# Mutating a nanobody against a bacterial RelE/StbE toxin

The target was a type II toxin-antitoxin system mRNA interferase toxin of the RelE/StbE family.

Target sequence: MFQIRFLEKANHQLKKLEKNKTYKIQFKAVVKALAYLEQNPKHPSLKTHRYSGFSFVKKQVFEAYAQNHTSGAYRIFWYYGENNTIVIISITAHP

Starting nanobody, numbered sequentially along the chain: QVQLQESGGGLVQPGGSLRLSCAASGTNIIVTTMGWYRQAPGKERELVASIAIGGTTKYAESVEGRFTISRDNVKNTLYLQMNSLKPEDTAMYYCRDNSRNSWGQGTQVTVSS

Predicted complex (target, then binder):
């Protein structure tokens, strides 16, 4: 099981999403996706794949989906950190 | 900023029970791995129990079957139910937000006859 850590941008995005009650479905989907990442980043519902953005990150970045059965799933961008860690770069509807 | 405030510690006889609470602000405990740690005099701080984002719990072998970690998402509060307490459980107990590496101030638990 991985430890989840958040970069500051991801922290702010997550707080904004949590506080907006219009987006409760999207927030729940993000929480569920974070739980999957924690257990297994290869879980099929995440559709984990390599991502070429965030050039300031010196490690391979991955994109995962927070599926919510709507037209616009939130995306979670992350990389493998040290000591069995997943570092969350960004959580957004649009990269 | 994350703020964690522990309470519920105290003096208790062997075999007794205590419930520790950790009130969180500046974070939602459901989006982070939360843990209870303890430090006895002259020893390193050690993990007692943790609860993952998905709800999976882990316990140190020395407390398994006696302690139960839980959370109340409405109150944004983490709990540690401590049963069948032993003198060896005497320590300062700390709440931690593992995802943000944030610690509470600690609450003292003393188990003595």
């Amino acid at each position: 099981m991985f430890q989840i850590r958040f970069l500051e941008k991801a922290n702010h995005q997550l707080k904004k999403l949590e506080k907006n009650k219009t987006y409760k479905i999207q927030f729940k989907a993000v929480v569920k996706a974070l739980a999957y990442l924690e257990q297994n980043p290869k879980h099929p519902s995440l559709k984990t794949h390599r991502y070429s953005g965030f050039s300031f990150v010196k490690k391979q970045v991955f994109e995962a989906y927070a599926q919510n059965h709507t037209s616009g799933a939130y995306r979670i961008f992350w990389y493998y950190g040290e000591n069995n860690t997943i570092v969350i770069i960004s959580i957004t509807a649009h990269p | 900023q994350v703020q964690l405030q522990e309470s519920g510690g105290g003096l208790v006889q062997p075999g007794g029970s205590l419930r520790l609470s950790c009130a969180a602000s500046g974070t939602n405990i459901i989006v982070t791995t939360m843990g209870w740690y303890r430090q006895a005099p002259g020893k390193e701080r050690e993990l007692v129990a943790s609860i993952a984002i998905g709800g999976t719990t882990k316990y140190a072998e020395s407390v398994e079957g006696r302690f139960t970690i839980s959370r109340d998402n409405v109150k944004n509060t983490l709990y540690l139910q401590m049963n069948s307490l032993k003198p060896e459980d005497t320590a300062m107990y700390y709440c931690r937000d593992n995802s943000r590496n944030s610690w509470g101030q600690g609450t003292q638990v003393t188990v003595s006859s």

All structures and binding outcomes here are computed predictions, with no measurements behind them.

## R100H

R100H, in CDR3, gave a better predicted binder than the starting design and became the incumbent. Like arginine, histidine lay against target F6 and hydrogen-bonded to target N11, while binder T56 gained a hydrogen bond to target Q39. A compact, mostly neutral ring may suit this spot better than a long, charged chain.

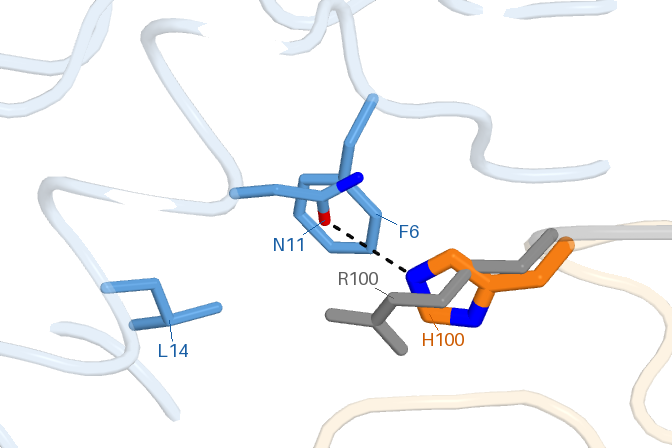
R100H beside target F6, N11 and L14, with the old side chain gray, the new one orange and target residues blue. Here and below, any dashes link polar atoms that lie close in one sampled model; the discussion ignores those that don't recur across predictions.

## G26A and G54L

Pairing G26A in CDR1 with G54L in CDR2 was predicted to impair binding severely. The glycines had made backbone hydrogen bonds to target K15 and E38, respectively, but the mutant could not be placed reliably. Glycine fits where other residues cannot, though this pair alone did not show which replacement mattered.

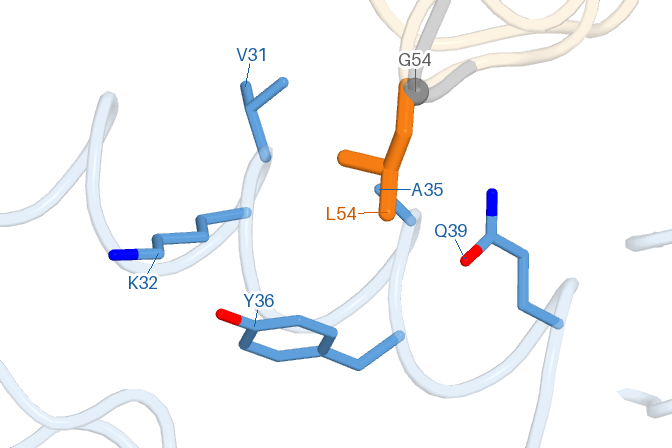
G54L laid onto the incumbent's pose, near target V31, K32, A35, Y36 and Q39.

## I30R

The CDR1 mutation I30R was computed to be unfavorable. Isoleucine had rested against target F27 and V31, whereas arginine only grazed these and K28. Hydrogen bonds from binder T56 to target Q39 and from binder N98 to the target R5 backbone also disappeared. A positive charge probably suits a greasy patch beside a lysine poorly.

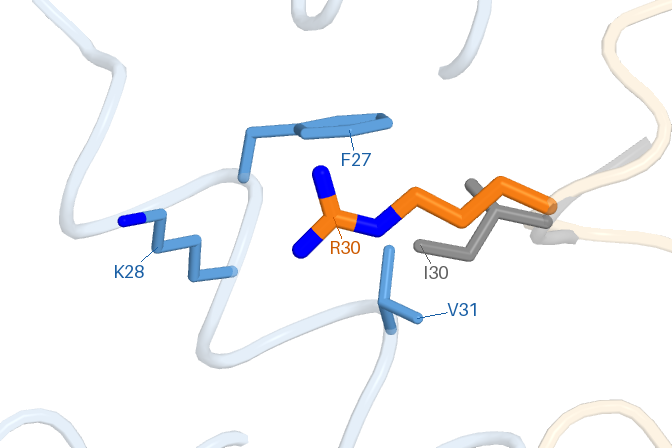
I30R with target F27, K28 and V31.

## S99A

With S99A in CDR3, the mutant was superior by the score and took over as incumbent. Alanine kept serine's contact with target F6 but gave up its hydrogen bond to the target I4 backbone. Three other contacts went too: binder I30 with target F27, binder T56 with target Q39, and binder H100 with target F6. These losses do not explain the gain, although a methyl group may sit more comfortably than a hydroxyl beside the aromatic ring.

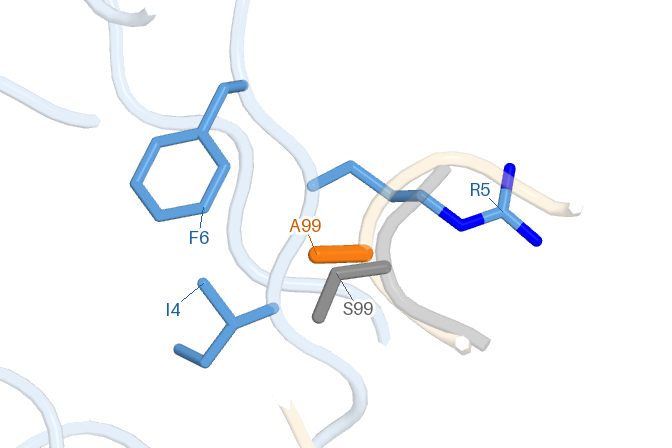
S99A with target I4, R5 and F6.

## A52V and H100I

A52V in CDR2 and H100I in CDR3 together made a far poorer predicted binder. Binder A52 had only brushed target M1 and E38, and H100 had hydrogen-bonded to target N11. No dependable complex emerged for the mutant. Isoleucine cannot supply that side-chain bond, but valine's branching could also have been responsible.

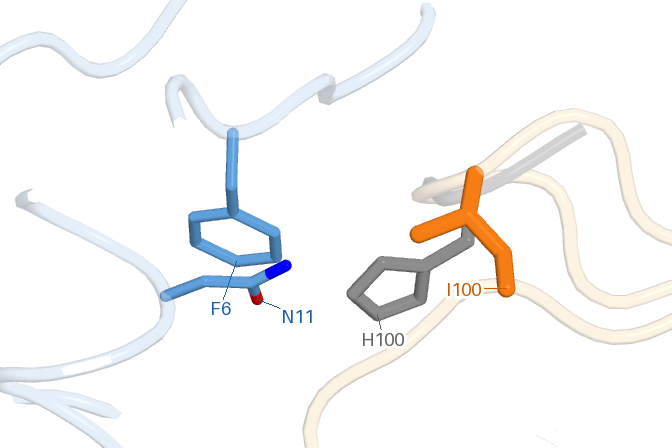
H100I laid onto the incumbent's pose, beside target F6 and N11.

## V31P and A99L

The combination of V31P in CDR1 and A99L in CDR3 was computed to be highly unfavorable. Binder V31 had nestled against target L14 and F27, and A99 against target F6; the mutant's placement was uncertain. Proline may have distorted CDR1, or leucine may have overfilled the space beside target F6.

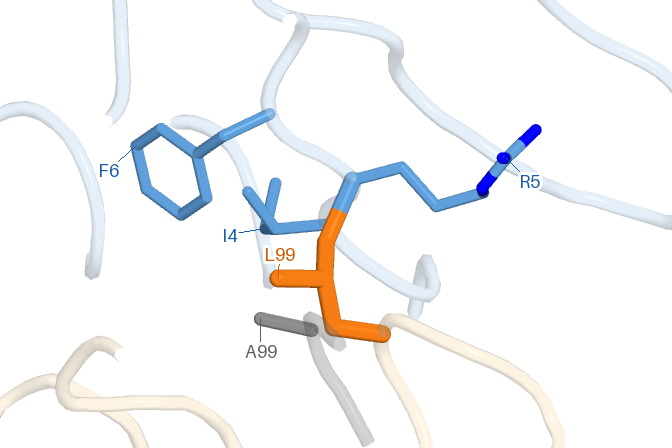
A99L with target I4, R5 and F6.

## A52H and G54D

Two CDR2 mutations, A52H and G54D, left predicted binding about the same, and the incumbent stayed. Histidine leaned on target M1, which alanine had scarcely reached. Aspartate hydrogen-bonded to target Q39, where glycine had only skimmed target A35 and E38. Binder V31 and H100 both gained contact with target F6, but binder I53 lost target I4. The gains and the loss may have offset each other.

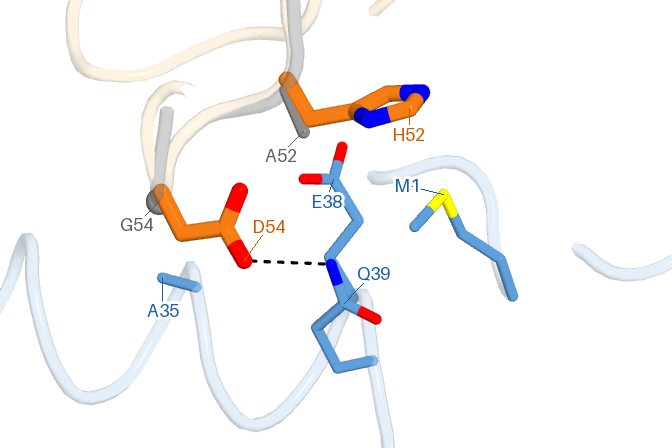
A52H and G54D with target M1, A35, E38 and Q39.

## G54L

On its own, G54L was far inferior by the score. Leucine pressed against target A35 and Q39, and binder H100 gained target F6, while binder I53 lost target I4. The aspartate mutant had shared those last two changes, so they cannot readily explain the drop. Position 54 seemed able to take a short polar side chain but not a bulky hydrophobic one. Leucine could also have been enough to spoil the earlier pairing with G26A.

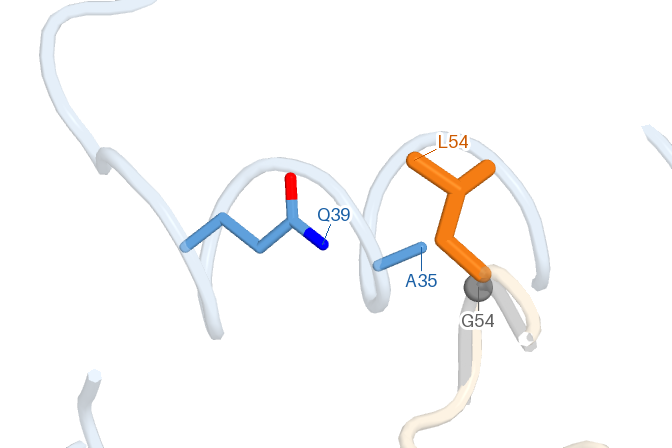
G54L with target A35 and Q39.

## G26Q and T33K

Introducing G26Q and T33K into CDR1 was predicted to improve binding, and both were carried forward. Glutamine hydrogen-bonded to target K15, replacing glycine's backbone bond. Lysine lost threonine's hydrogen bond to target E38 and made only glancing contact with target Q3 and E38. Glutamine's reach or lysine's charge near the glutamate might have helped, but neither mutation was tested alone.

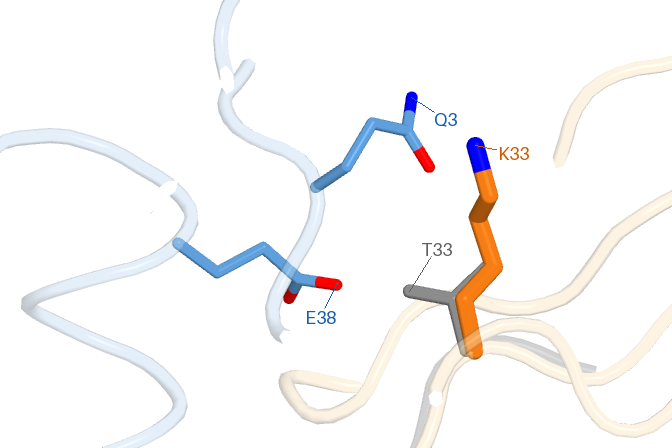
T33K with target Q3 and E38.

## N28Y

A much poorer predicted binder resulted from N28Y in CDR1. Asparagine had both touched and hydrogen-bonded to target E18. Tyrosine lay against target K15 instead, and binder Q26 lost its bond to that lysine. A new contact between binder V31 and target V31 did not compensate. The large ring probably disrupted a polar arrangement that suited a small amide.

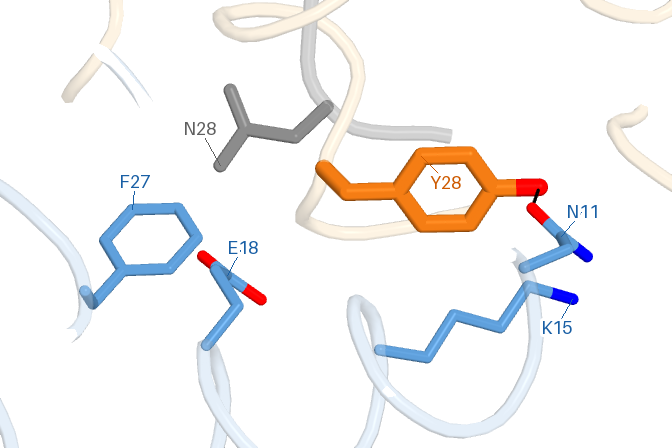
N28Y with target N11, K15, E18 and F27.

## Q26G and T56D

Q26G in CDR1, combined with T56D in CDR2, was predicted to impair binding greatly. The nanobody docked differently: position 26 left target K15 and hovered near M1 and Q3, while position 56 traded contact with target M1 for a salt bridge to K24. That salt bridge belonged to another binding mode, so it was no addition to the existing interface. Glycine had been compatible with the original pose earlier, which casts suspicion on the aspartate without isolating it.

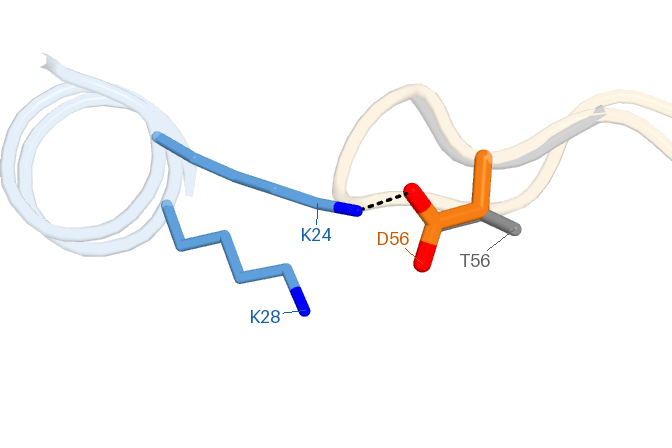
T56D with target K24 and K28, the incumbent laid onto the mutant's pose.

## G54P and N98I

The mutant carrying G54P in CDR2 and N98I in CDR3 was markedly inferior by the score. It too bound in an altered pose. Binder G54 had made a backbone hydrogen bond to target E38, but proline sat against target F27 and K28. Binder N98 had hydrogen-bonded to target Q3, but isoleucine found no consistent partner. Proline lacks a backbone NH and isoleucine lacks a polar side chain, so either could have removed an anchor.

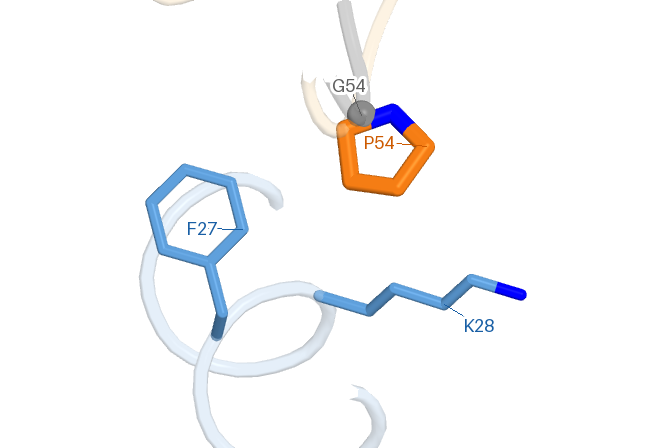
G54P with target F27 and K28, the incumbent laid onto the mutant's pose.

## I53H

Changing CDR2 by I53H was computed to be strongly unfavorable. Isoleucine had fitted among target I4, L34, A35 and E38, with a backbone hydrogen bond to E38. With histidine, no trustworthy binding mode was found. A flat, polar ring probably could not replace a branched aliphatic chain in this largely hydrophobic site.

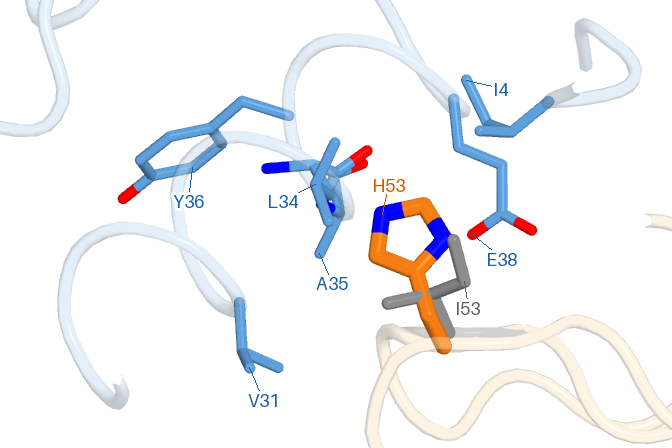
I53H laid onto the incumbent's pose, among target I4, V31, L34, A35, Y36 and E38.

## Q26E

Q26E in CDR1 made little difference to predicted binding and was not kept. In place of glutamine's hydrogen bond, glutamate formed a salt bridge and a backbone hydrogen bond with target K15. Charge pairing must repay the cost of shedding water, which may be why it brought no clear advantage.

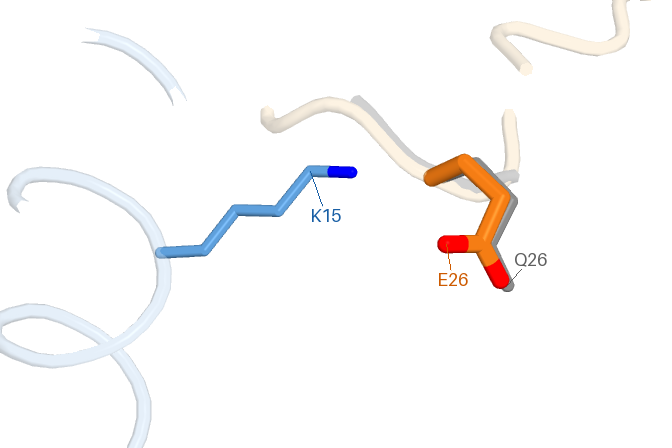
Q26E with target K15.

## K33I

With K33I in CDR1, the nanobody was a far poorer predicted binder. Isoleucine pushed against target E38, which lysine had only approached, and binder Q26 lost its bond to target K15. Covering a carboxylate with a nonpolar group, without offering it a hydrogen bond, is a plausible cause.

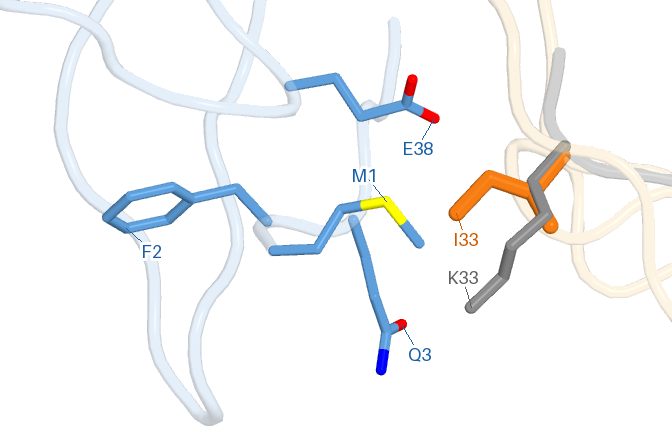
K33I with target M1, F2, Q3 and E38.

## K33S

At the same position, K33S was computed to be roughly neutral, leaving the incumbent in place. Serine, like lysine, made only faint contact with target E38. Binder N98 switched to a backbone hydrogen bond with target Q3, and binder Q26 again lost its bond to target K15. That loss was therefore unlikely to explain the isoleucine result. Polarity at position 33 appeared to matter more than positive charge.

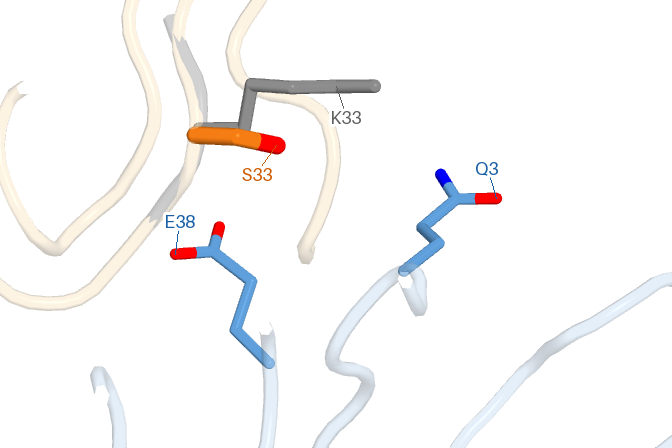
K33S with target Q3 and E38.

## V31F and I53T

Together, V31F in CDR1 and I53T in CDR2 were predicted to impair binding sharply. Binder V31 had met target L14 and F27, and I53 had met target I4, L34, A35 and E38. The mutant had no reliably modelled position. Phenylalanine may have crowded one site or threonine underfilled the other; their effects could not be separated.

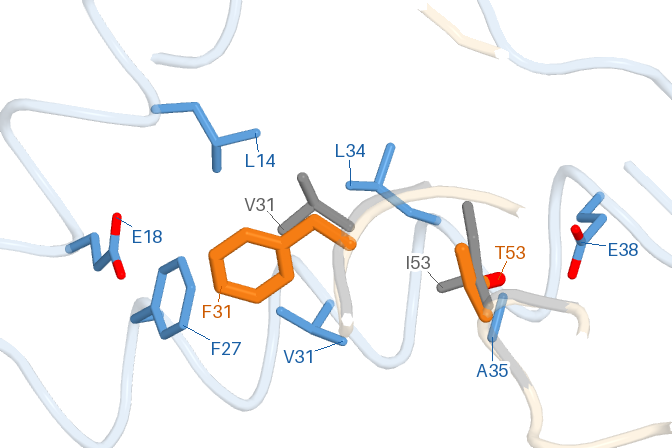
V31F and I53T laid onto the incumbent's pose, with target L14, E18, F27, V31, L34, A35 and E38.

## The resulting design

The best design carried G26Q, T33K, S99A and H100 in place of R100. It was a far better predicted binder than the starting nanobody, with a confidently modelled interface.

Final sequence: QVQLQESGGGLVQPGGSLRLSCAASQTNIIVTKMGWYRQAPGKERELVASIAIGGTTKYAESVEGRFTISRDNVKNTLYLQMNSLKPEDTAMYYCRDNAHNSWGQGTQVTVSS

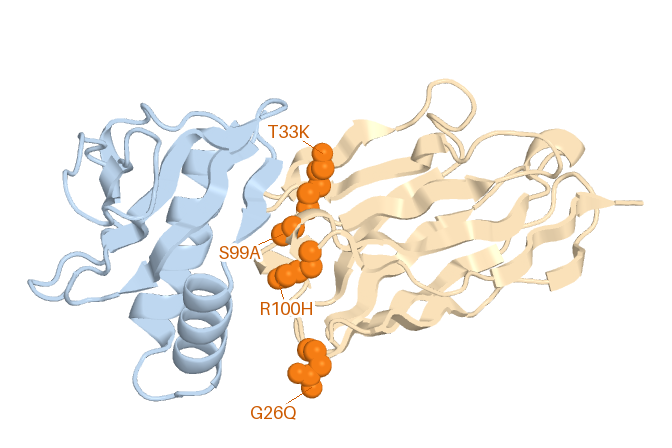
The whole final complex, with the target pale blue, the binder pale orange and side chains that differ from the start as orange spheres.

## What this target wants from a binder

The predictions favor aliphatic side chains at the hydrophobic sites: binder I53 against target I4, L34 and A35, binder V31 against target L14 and F27, and binder I30 against target V31. Beside target F6, they favor a small alanine at binder position 99.

Around these, the modelled interface relies on polar partners: binder N28 for target E18, H100 for target N11, N98 for target Q3, and glutamine or glutamate at 26 for target K15. Near target E38, the predictions favor lysine or serine at binder position 33 and glycine at 54, where aspartate was tolerated alongside A52H. Binder A52 and T56 cover target M1.

The predictions argue against arginine at binder position 30, histidine at 53, tyrosine at 28, and bulky hydrophobic residues at 33 or 54. The prolines and other mutations that fared poorly only in pairs remain suspect rather than individually excluded.